# Antibody substitutions against a molybdopterin synthase sulfur carrier subunit

Our target is the molybdopterin synthase sulfur carrier subunit from the FCB group.

Target sequence: MKLRVLFFAACREITGTRELEIEVADGSNVGDLRRDLGERFPALKRMGSALSAAVNADYCGDSVVLVEGDEVSFLPPVSGG

Starting antibody Fv, numbered sequentially along each chain: VH: QVQLVQSGAEVKKPGSSVKVSCKASGGSINKLTISWVRQAPGQGLEWMGWIVPIVDIANYAQKFQGRVIITADESSNTAYMELNSLKSEDTAVYYCAKVRSLGVDDDDGSIYSVLDIWGQGTMVTVSS VL: DIVLTQTPLSLPVSLGDQASISCRSSQSVLDFFGNNRLHWYLQKPGQSPKLLIYKASNRESGVPDRFSGSGSGTDFTLKISRVEAEDLGVYFCSQADDDLRFTFGAGTKLELK

Computed backbone of the complex, before any changes:
């Protein structure tokens, strides 16, 4: 399945792009996508669990299953208080 | 809760540099994004830049590009802002602040960014 | 770059008055999902700024309900239903873009007549 991935702030600096289309296996979750991106971009891997993710602008954990057409956004460590 | 404590006031001569520290407590600086904002006497707030310490990436406002260096040190849990080639118009209070994005309200469907925790400020005076 | 224009720059009041502060953005601050990325800070005399309202209308924890925010897109308003002494200070509107680049309005000083 194909996903639209958006990169904010330091994540855009690391990847060199605001947006990336990526293909993942059907049934992949946010954690699978995070791992795949970390293999491409070692600095994203260094952020580890501090790298924040949202699916269609909703904050989410790694267990959220992705579907075709989902938009996944990655942000640097910006957790609320 | 995270707290940010800044270094003390400084008096500098034109042409010199200043390095203001911002020590985090109650959490690791590697779990934060730190923004720097200044305020000249009687004036408004002016954003200078941010740092993401865990990956050592900084971004700067265009006005300060080439004069400002923002760094962080994990071992001391401290962020730093260095401003070079000081001029009298750089006289200001300098703040560090923590960025908060993705609100605690998961049903918002929003990616927004605010400065939710501020340091106490550091007065830097540039005079002959 | 987005410019935030606040009016008025100075707002003299008596305690108990209703106060209204405007912030106008040069471009829409709506994000892709329809949320307004417009926020309000209060800086009391001698203090650091503190977050007051986020996403146009949401009060930060501990902010009294006499503060309300409204507006969408480019035009935003902060209202104080009954001004108290602790409300005096400078109010700033602010936004940040997708790269965490912050912009502030020039501020509105709420002060006693």
């Amino acid at each position: 399945m194909k996903l639209r991935v958006l990169f904010f702030a330091a994540c855009r600096e690391i990847t060199g792009t605001r947006e990336l289309e990526i293909e993942v296996a059907d049934g992949s979750n946010v954690g699978d996508l995070r791992r795949d991106l970390g293999e491409r971009f070692p600095a994203l891997k260094r952020m580890g669990s501090a790298l924040s993710a949202a699916v269609n602008a909703d904050y989410c954990g790694d267990s959220v299953v992705l579907v075709e057409g989902d938009e996944v956004s990655f942000l640097p460590p910006v957790s609320g208080g | 809760q995270v707290q940010l404590v800044q270094s003390g006031a400084e008096v500098k001569k034109p042409g010199s540099s200043v390095k203001v520290s911002c020590k985090a407590s109650g959490g690791s600086i590697n779990k934060l994004t730190i923004s720097w904002v200044r305020q000249a006497p009687g004036q408004g707030l002016e954003w200078m830049g941010w740092i993401v310490p865990i990956v050592d990436i900084a971004n700067y406002a265009q006005k300060f590009q080439g004069r400002v260096i923002i760094t962080a040190d994990e071992s001391s849990n401290t962020a730093y802002m260095e401003l070079n080639s000081l001029k009298s118009e750089d006289t200001a209070v300098y703040y560090c602040a923590k960025v908060r994005s993705l609100g605690v309200d998961d049903d918002d469907g929003s990616i927004y960014s605010v400065l939710d925790i501020w340091g106490q400020g550091t007065m830097v005076t540039v005079s002959s | 770059d987005i410019v935030l224009t606040q009016t008025p720059l100075s707002l003299p009041v008596s305690l108990g008055d209703q106060a209204s502060i405007s912030c106008r953005s040069s471009q829409s601050v709506l994000d892709f999902f329809g949320n307004n990325r417009l926020h309000w800070y209060l800086q009391k005399p001698g203090q650091s700024p503190k977050l007051l309202i986020y996403k146009a209308s949401n009060r930060e924890s501990g902010v009294p309900d006499r503060f309300s925010g409204s507006g969408s897109g480019t035009d935003f308003t902060l209202k104080i239903s009954r001004v108290e002494a602790e409300d005096l200070g400078v109010y700033f509107c602010s936004q940040a873009d997708d790269d965490l680049r912050f912009t502030f309005g020039a501020g509105t000083k709420l002060e006693l007549k």

Every structure and outcome here is computed rather than measured.

## Heavy-chain threonine 33 to glycine and isoleucine 54 to tyrosine; light-chain phenylalanine 33 to serine

In the baseline, our starting antibody, Thr33 hydrogen-bonds to target Pro77, Ile54 rests on target Met47, and Phe33 covers target Ala57. The design ranks far worse, with no reliable pose to inspect. Three contact points change together, so we cannot separate their effects.

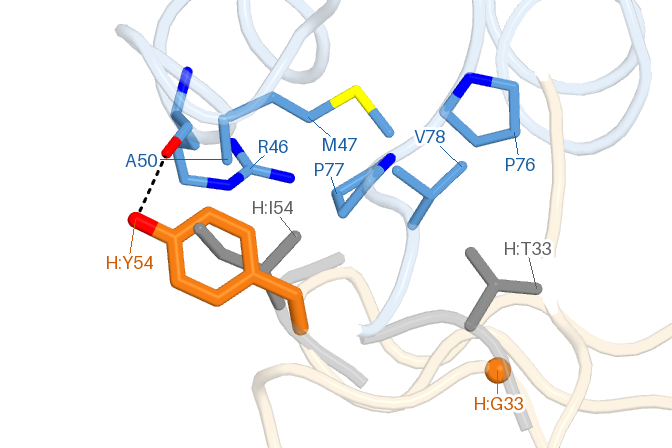
Heavy-chain isoleucine 54 to tyrosine and threonine 33 to glycine near target Met47 and Pro77, with old side chains gray, new ones orange and target residues blue. Here and below, any dashes link polar atoms that lie close in one sampled model; the text goes by what most predictions agree on, which may be fewer bonds.

## Heavy-chain valine 55 to glutamine and arginine 100 to tyrosine

Val55 nestles among target Ile14, Ala43 and Met47, while Arg100 lies against target Gly80. Computed binding drops sharply, and the antibody's placement becomes uncertain. Polar glutamine may suit that greasy patch poorly.

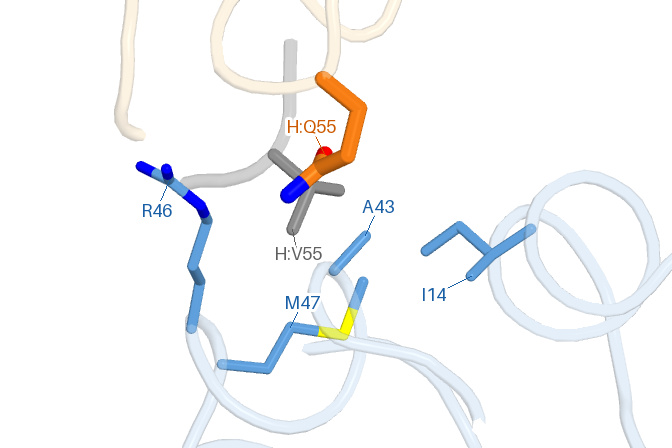
Heavy-chain valine 55 to glutamine beside target Ile14, Ala43 and Met47.

## Heavy-chain isoleucine 54 to tyrosine and asparagine 59 to glycine; light-chain phenylalanine 32 to glutamine

Ile54 contacts target Met47, Asn59 hydrogen-bonds to target Glu13, and Phe32 grazes target Arg4 and Glu71. This design underperforms badly in silico. Again no trustworthy pose emerges. Tyr54 may be too bulky, though we never see it alone.

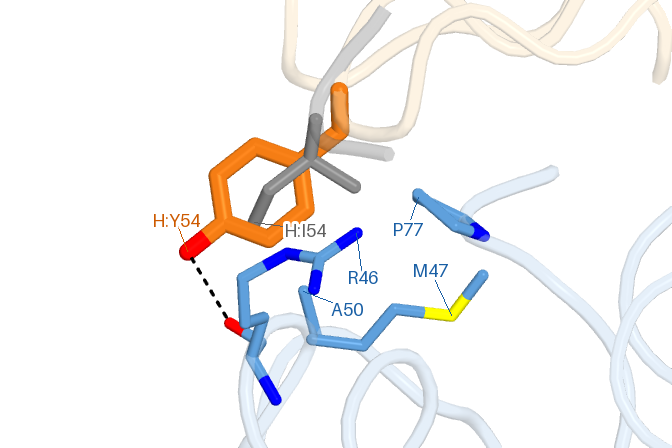
Heavy-chain isoleucine 54 to tyrosine near target Arg46 and Met47.

## Heavy-chain threonine 33 to alanine, arginine 100 to tyrosine and aspartate 116 to serine

Thr33 bonds to target Pro77 through both backbone and side chain. Arg100 and, faintly, Asp116 meet the target's tail at Gly80 and Gly81. The ranking is essentially unchanged.

Ala33 keeps the backbone bond, Tyr100 lies along target Ser79 and Gly80, and Ser116 loses contact. Since tyrosine is tolerated here, Gln55 becomes the likelier cause of the earlier drop.

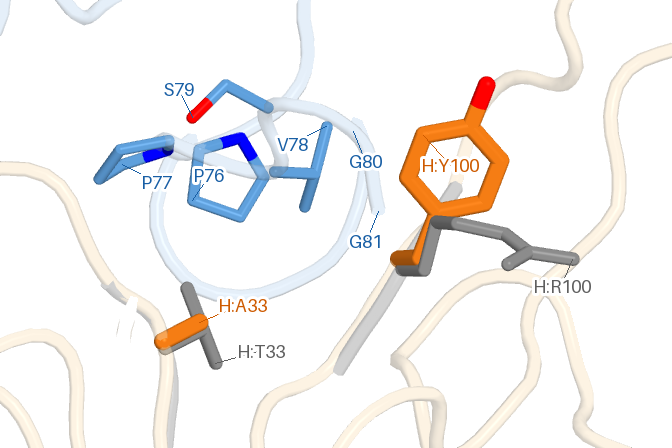
Heavy-chain arginine 100 to tyrosine and threonine 33 to alanine along target Pro76 to Gly81.

## Heavy-chain valine 99 to phenylalanine and serine 110 to tyrosine; light-chain aspartate 98 to tryptophan

Val99 touches target Val78, Ser110 brushes target Ala57, and Asp98 sits on target Phe8 while bonding backbone to backbone with target Ala9. Computed binding goes down.

Tyr110 spreads over the target around Tyr59 and Leu75, but Phe99 loses contact and Trp98 keeps only Phe8. Extra surface apparently does not repay those losses.

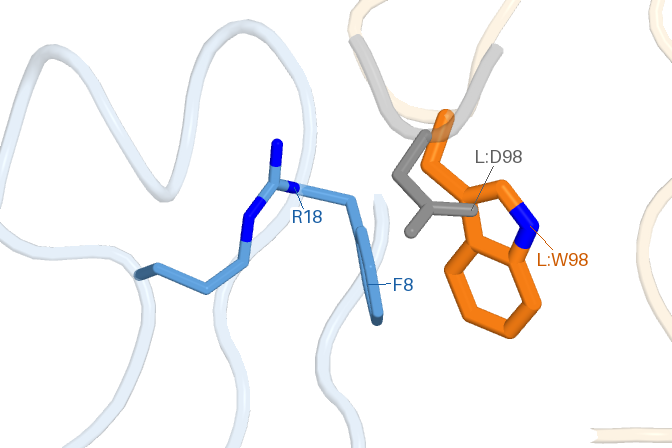
Light-chain aspartate 98 to tryptophan near target Phe8 and Arg18.

## Heavy-chain valine 52 to isoleucine and isoleucine 57 to leucine

Both residues meet target Ala10, with Val52 also against target Pro76 and Pro77, and Ile57 against target Glu13 and Ile14. The pair ranks far worse and yields no dependable pose. Both substitutions preserve hydrophobicity, which suggests that exact shape matters here.

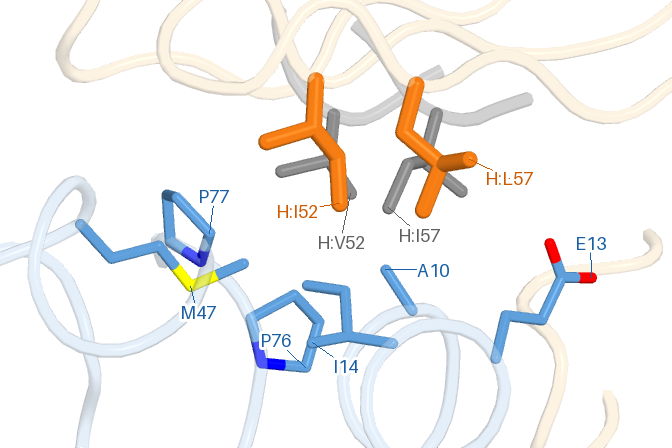
Heavy-chain valine 52 to isoleucine and isoleucine 57 to leucine around target Ala10, Ile14 and Pro77.

## Heavy-chain isoleucine 57 to leucine and serine 101 to phenylalanine; light-chain aspartate 98 to glycine

Ile57 lies on the target's Ala10, Glu13 and Ile14. Ser101 pairs its backbone with target Val78, and Asp98 meets target Phe8 and Ala9. The design underperforms in silico.

Leu57 lets go of target Glu13, and Gly98 of Phe8. Phe101 reaches target Leu75 and Pro76 but loses its backbone bond, as does heavy-chain Thr33. The ring may be displacing the target's tail. A pose survives with Leu57, casting suspicion on the earlier Ile52.

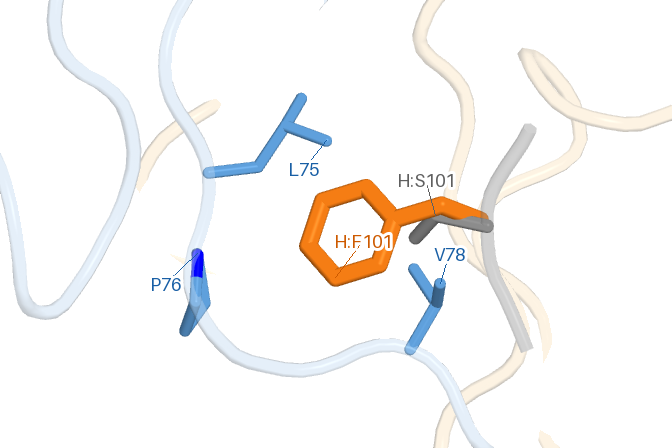
Heavy-chain serine 101 to phenylalanine beside target Leu75, Pro76 and Val78.

## Heavy-chain aspartate 108 to glutamate and serine 110 to proline; light-chain phenylalanine 33 to tyrosine

Asp108 has no stable contact, Ser110 skims target Ala57, and Phe33 leans on that same alanine. Computed binding holds level.

Tyr33 keeps that contact, adds target Asn56 and hydrogen-bonds to target Glu71, while Glu108 and Pro110 only graze the surface. An exposed hydrogen bond may gain little over one with water.

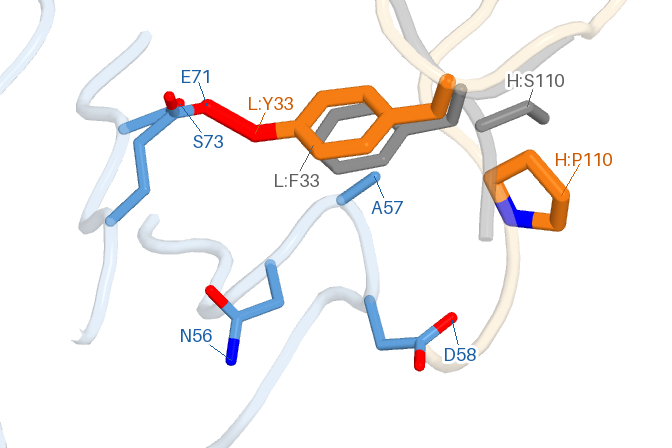
Light-chain phenylalanine 33 to tyrosine and heavy-chain serine 110 to proline near target Asn56, Ala57 and Glu71.

## Heavy-chain serine 101 to phenylalanine; light-chain leucine 100 to glutamate

Ser101 holds target Val78, and Leu100 covers target Ala9. This combination ranks worse.

Glu100 still touches that alanine, though a charge is an unlikely partner for a methyl group. With Phe101, the backbone bonds to target Val78 and Pro77 disappear again, strengthening the inference that a ring disturbs this stretch.

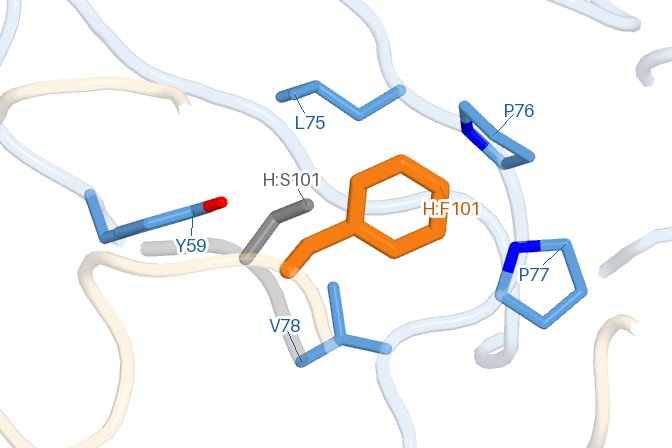
Heavy-chain serine 101 to phenylalanine near target Pro76, Pro77 and Val78.

## Heavy-chain lysine 98 to isoleucine and arginine 100 to lysine; light-chain aspartate 98 to glutamate

Lys98 hydrogen-bonds to the backbone of target Ser79, Arg100 touches target Gly80, and Asp98 meets target Phe8 and Ala9. The design outperforms the baseline in silico and replaces it.

Ile98 hardly reaches the target, and Glu98 keeps only Phe8, but Lys100 bonds to target Gly81. Heavy-chain Val99 now pairs with the Ser79 backbone, and heavy-chain Ser101 trades its Val78 bond for one to target Tyr59. This rearranged grip may explain the gain.

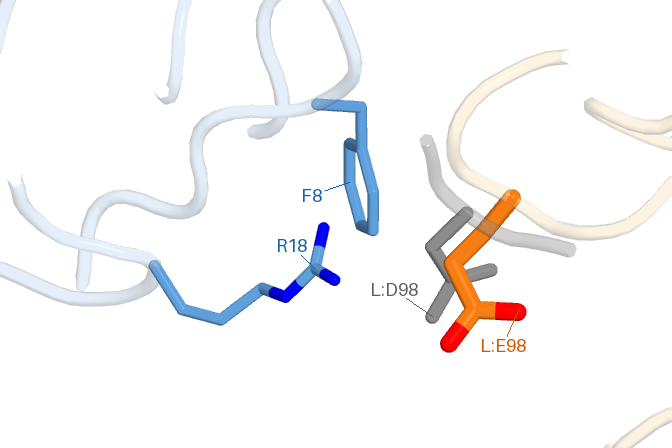
Light-chain aspartate 98 to glutamate near target Phe8 and Arg18.

## Heavy-chain isoleucine 98 to lysine and isoleucine 111 to asparagine

In the new baseline, Ile98 skims target Ser79, and Ile111 rests on target Tyr59 and Leu75. Down goes computed binding.

Lys98 hydrogen-bonds to Ser79, and Asn111 keeps both neighbors while bonding to Tyr59. However, heavy-chain Val99 loses its backbone bond to Ser79, which the side-chain bonds may not make up for.

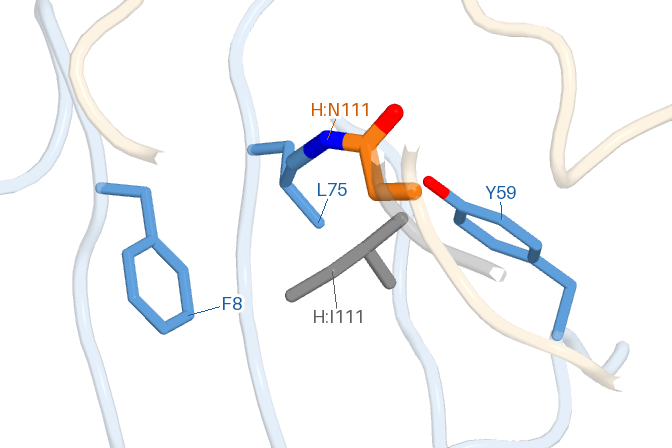
Heavy-chain isoleucine 111 to asparagine among target Phe8, Tyr59 and Leu75.

## Heavy-chain isoleucine 98 to lysine, aspartate 108 to lysine and isoleucine 111 to asparagine

We take the same two isoleucines, by target Ser79, Tyr59 and Leu75, together with Asp108, which has no steady partner. This design also ranks worse.

Lys108 only brushes target Ala57, Asn111 keeps just Leu75, and heavy-chain Val99 again loses its bond. The added lysine does not rescue the pair.

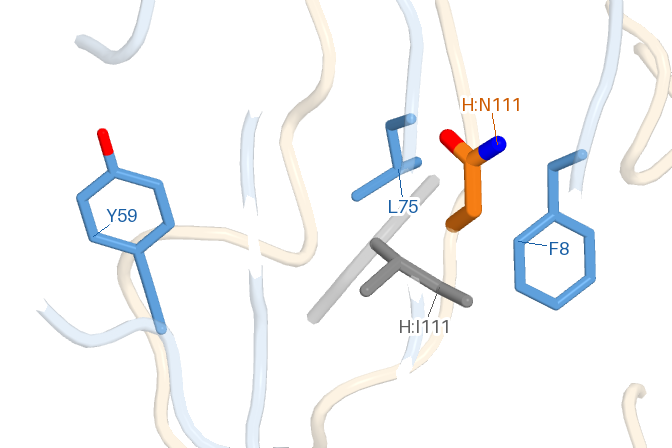
Heavy-chain isoleucine 111 to asparagine with target Phe8, Tyr59 and Leu75.

## Heavy-chain alanine 58 to leucine, asparagine 59 to isoleucine and aspartate 105 to serine

Ala58 stays clear of the target, Asn59 bonds to target Glu13, and Asp105 holds target Gly80 and Gly81. In silico, the design underperforms by a wide margin.

Ile59 touches Glu13 but cannot donate a side-chain hydrogen bond, and neither Leu58 nor Ser105 makes steady contact. Heavy-chain Thr33 and Val55 lose contacts too, so the interface probably loosens in several places.

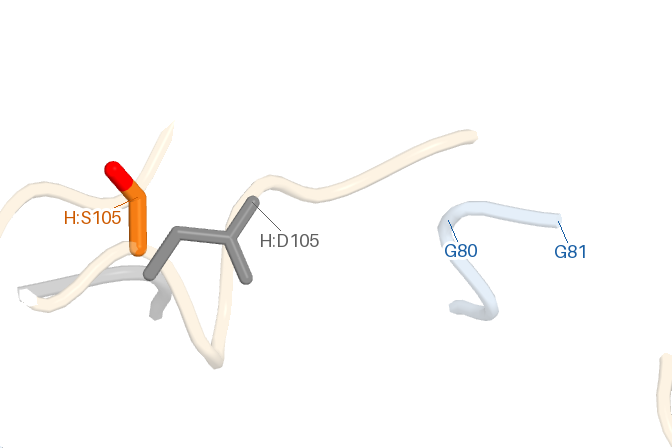
Heavy-chain aspartate 105 to serine near target Gly80 and Gly81.

## Heavy-chain serine 101 to proline and aspartate 116 to asparagine; light-chain phenylalanine 33 to glycine

Ser101 bonds to target Tyr59 and touches Val78, Asp116 grazes target Ser79, and Phe33 covers target Ala57. Computed binding falls steeply.

Pro101 keeps both neighbors but has no hydrogen-bond donor. Asn116 and Gly33 lose contact, and heavy-chain Val99 and Asp105 give up bonds to the tail. Both designs that strip the light-chain Phe33 ring fare badly, hinting that it matters.

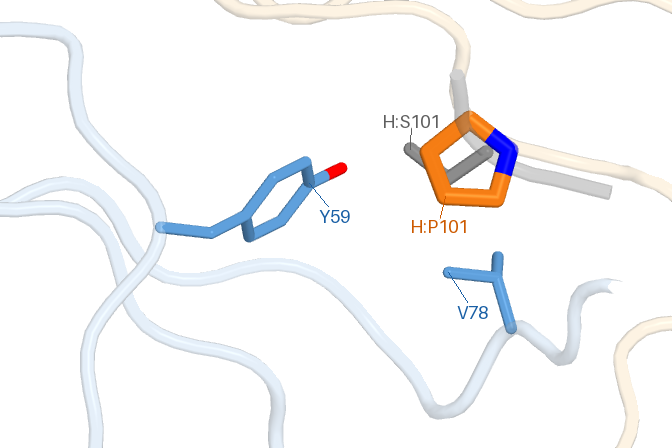
Heavy-chain serine 101 to proline beside target Tyr59 and Val78.

## Heavy-chain isoleucine 98 to lysine, serine 101 to aspartate and aspartate 108 to lysine

Ile98 skims target Ser79, Ser101 bridges target Tyr59 and Val78, and Asp108 is free. The design ranks better and becomes our baseline.

Asp101 hydrogen-bonds to Tyr59 and also restores the backbone bond with Val78, although heavy-chain Val99 loses its own to Ser79. Lys98 meets target Gly80, and Lys108 stays free. Both lysines appeared in a worse design, so aspartate, a good acceptor for a tyrosine hydroxyl, is the likeliest contributor.

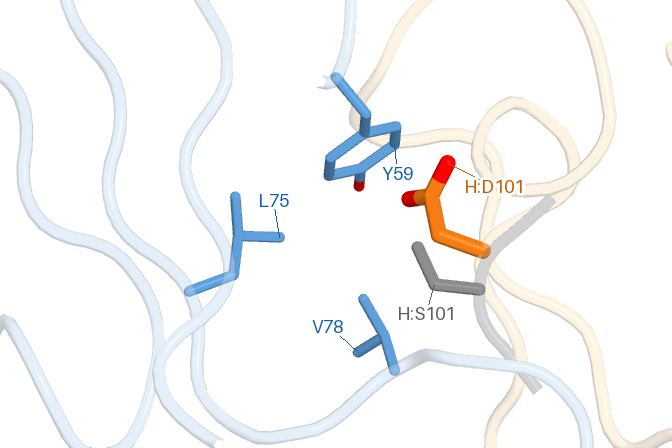
Heavy-chain serine 101 to aspartate among target Tyr59, Leu75 and Val78.

## Heavy-chain aspartate 101 to serine and valine 104 to glutamine

Asp101 bonds to target Tyr59 and Val78, while Val104 lies against target Tyr59 and Ser79. The pair ranks far worse.

Ser101 keeps the backbone bond but loses the one to Tyr59, and Gln104 no longer touches Ser79. That fits a role for aspartate, although losing the hydrophobic valine could matter as much.

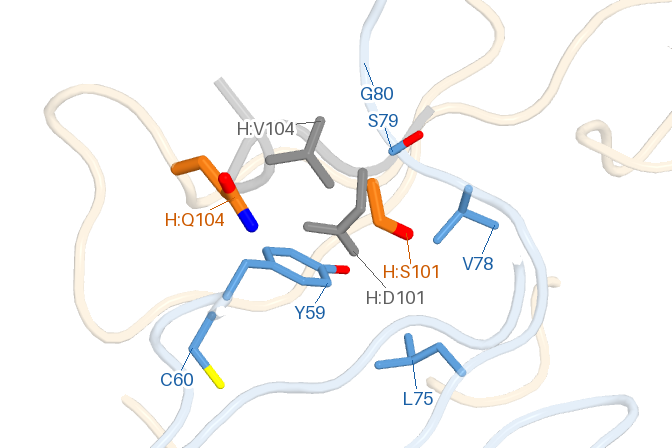
Heavy-chain aspartate 101 to serine and valine 104 to glutamine near target Tyr59, Val78 and Ser79.

## Heavy-chain serine 110 to threonine and isoleucine 111 to asparagine

Ser110 pairs its backbone with target Ala57 and touches Tyr59, while Ile111 rests on target Phe8 and Leu75. Computed binding goes up, and both substitutions carry forward.

Thr110 lies against Ala57 and Tyr59 without the backbone bond, and Asn111 keeps only Phe8. These contacts do not readily explain the gain. Asn111 appeared in worse designs earlier, so its effect may depend on its neighbors.

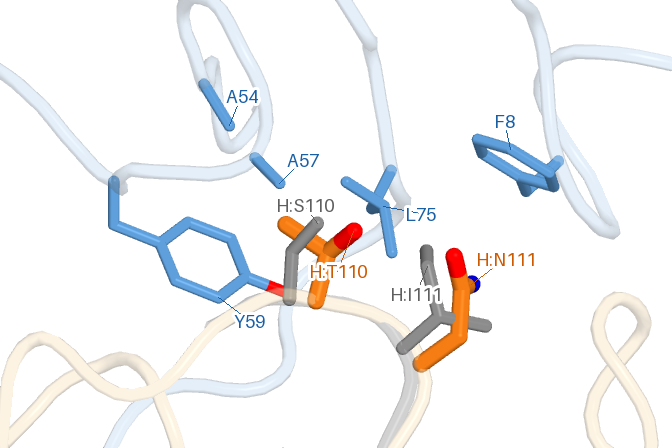
Heavy-chain serine 110 to threonine and isoleucine 111 to asparagine near target Phe8, Ala57 and Tyr59.

## What the target wants from a binder

That last design is the best overall, ranking far better than the start. It carries heavy-chain Lys100, Asp101, Lys108, Thr110 and Asn111, plus light-chain Glu98.

Final sequence: VH: QVQLVQSGAEVKKPGSSVKVSCKASGGSINKLTISWVRQAPGQGLEWMGWIVPIVDIANYAQKFQGRVIITADESSNTAYMELNSLKSEDTAVYYCAKVKDLGVDDDKGTNYSVLDIWGQGTMVTVSS VL: DIVLTQTPLSLPVSLGDQASISCRSSQSVLDFFGNNRLHWYLQKPGQSPKLLIYKASNRESGVPDRFSGSGSGTDFTLKISRVEAEDLGVYFCSQADEDLRFTFGAGTKLELK

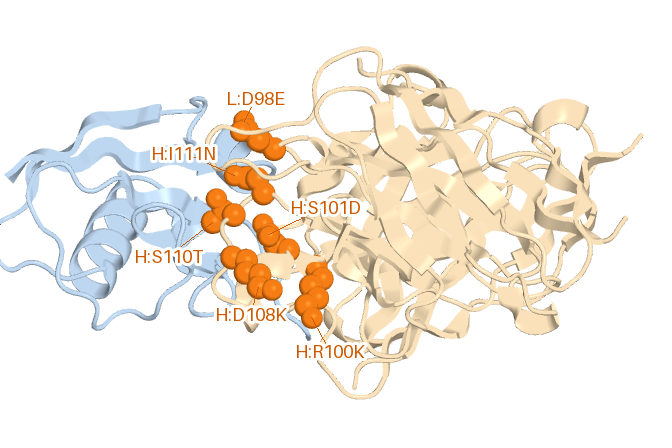
The final complex, with the target pale blue, the antibody pale orange and side chains differing from the start as orange spheres.

The predictions favor keeping the hydrophobic CDR-H2 surface: heavy-chain Trp50, Val52, Ile54, Val55 and Ile57 against target Ala10, Ile14, Met47 and the two prolines, with heavy-chain Asn59 bonding to target Glu13.

Around target Tyr59 and the tail, they favor a compact acceptor, heavy-chain Asp101, alongside heavy-chain Val104 and Thr110. Heavy-chain Thr33 and Lys98 hydrogen-bond to the tail's backbone.

They also favor an aromatic light-chain residue 33 over target Ala57. Throughout the gains, light-chain Leu100 stays beside target Ala9, and the acidic light-chain Asp99 is retained to pair with target Arg12 and Arg18.

Avoid reshaping the CDR-H2 hydrophobes, removing the light-chain ring at 33, or placing phenylalanine or proline at heavy-chain 101. Since substitutions always come in groups, each of these preferences remains an inference.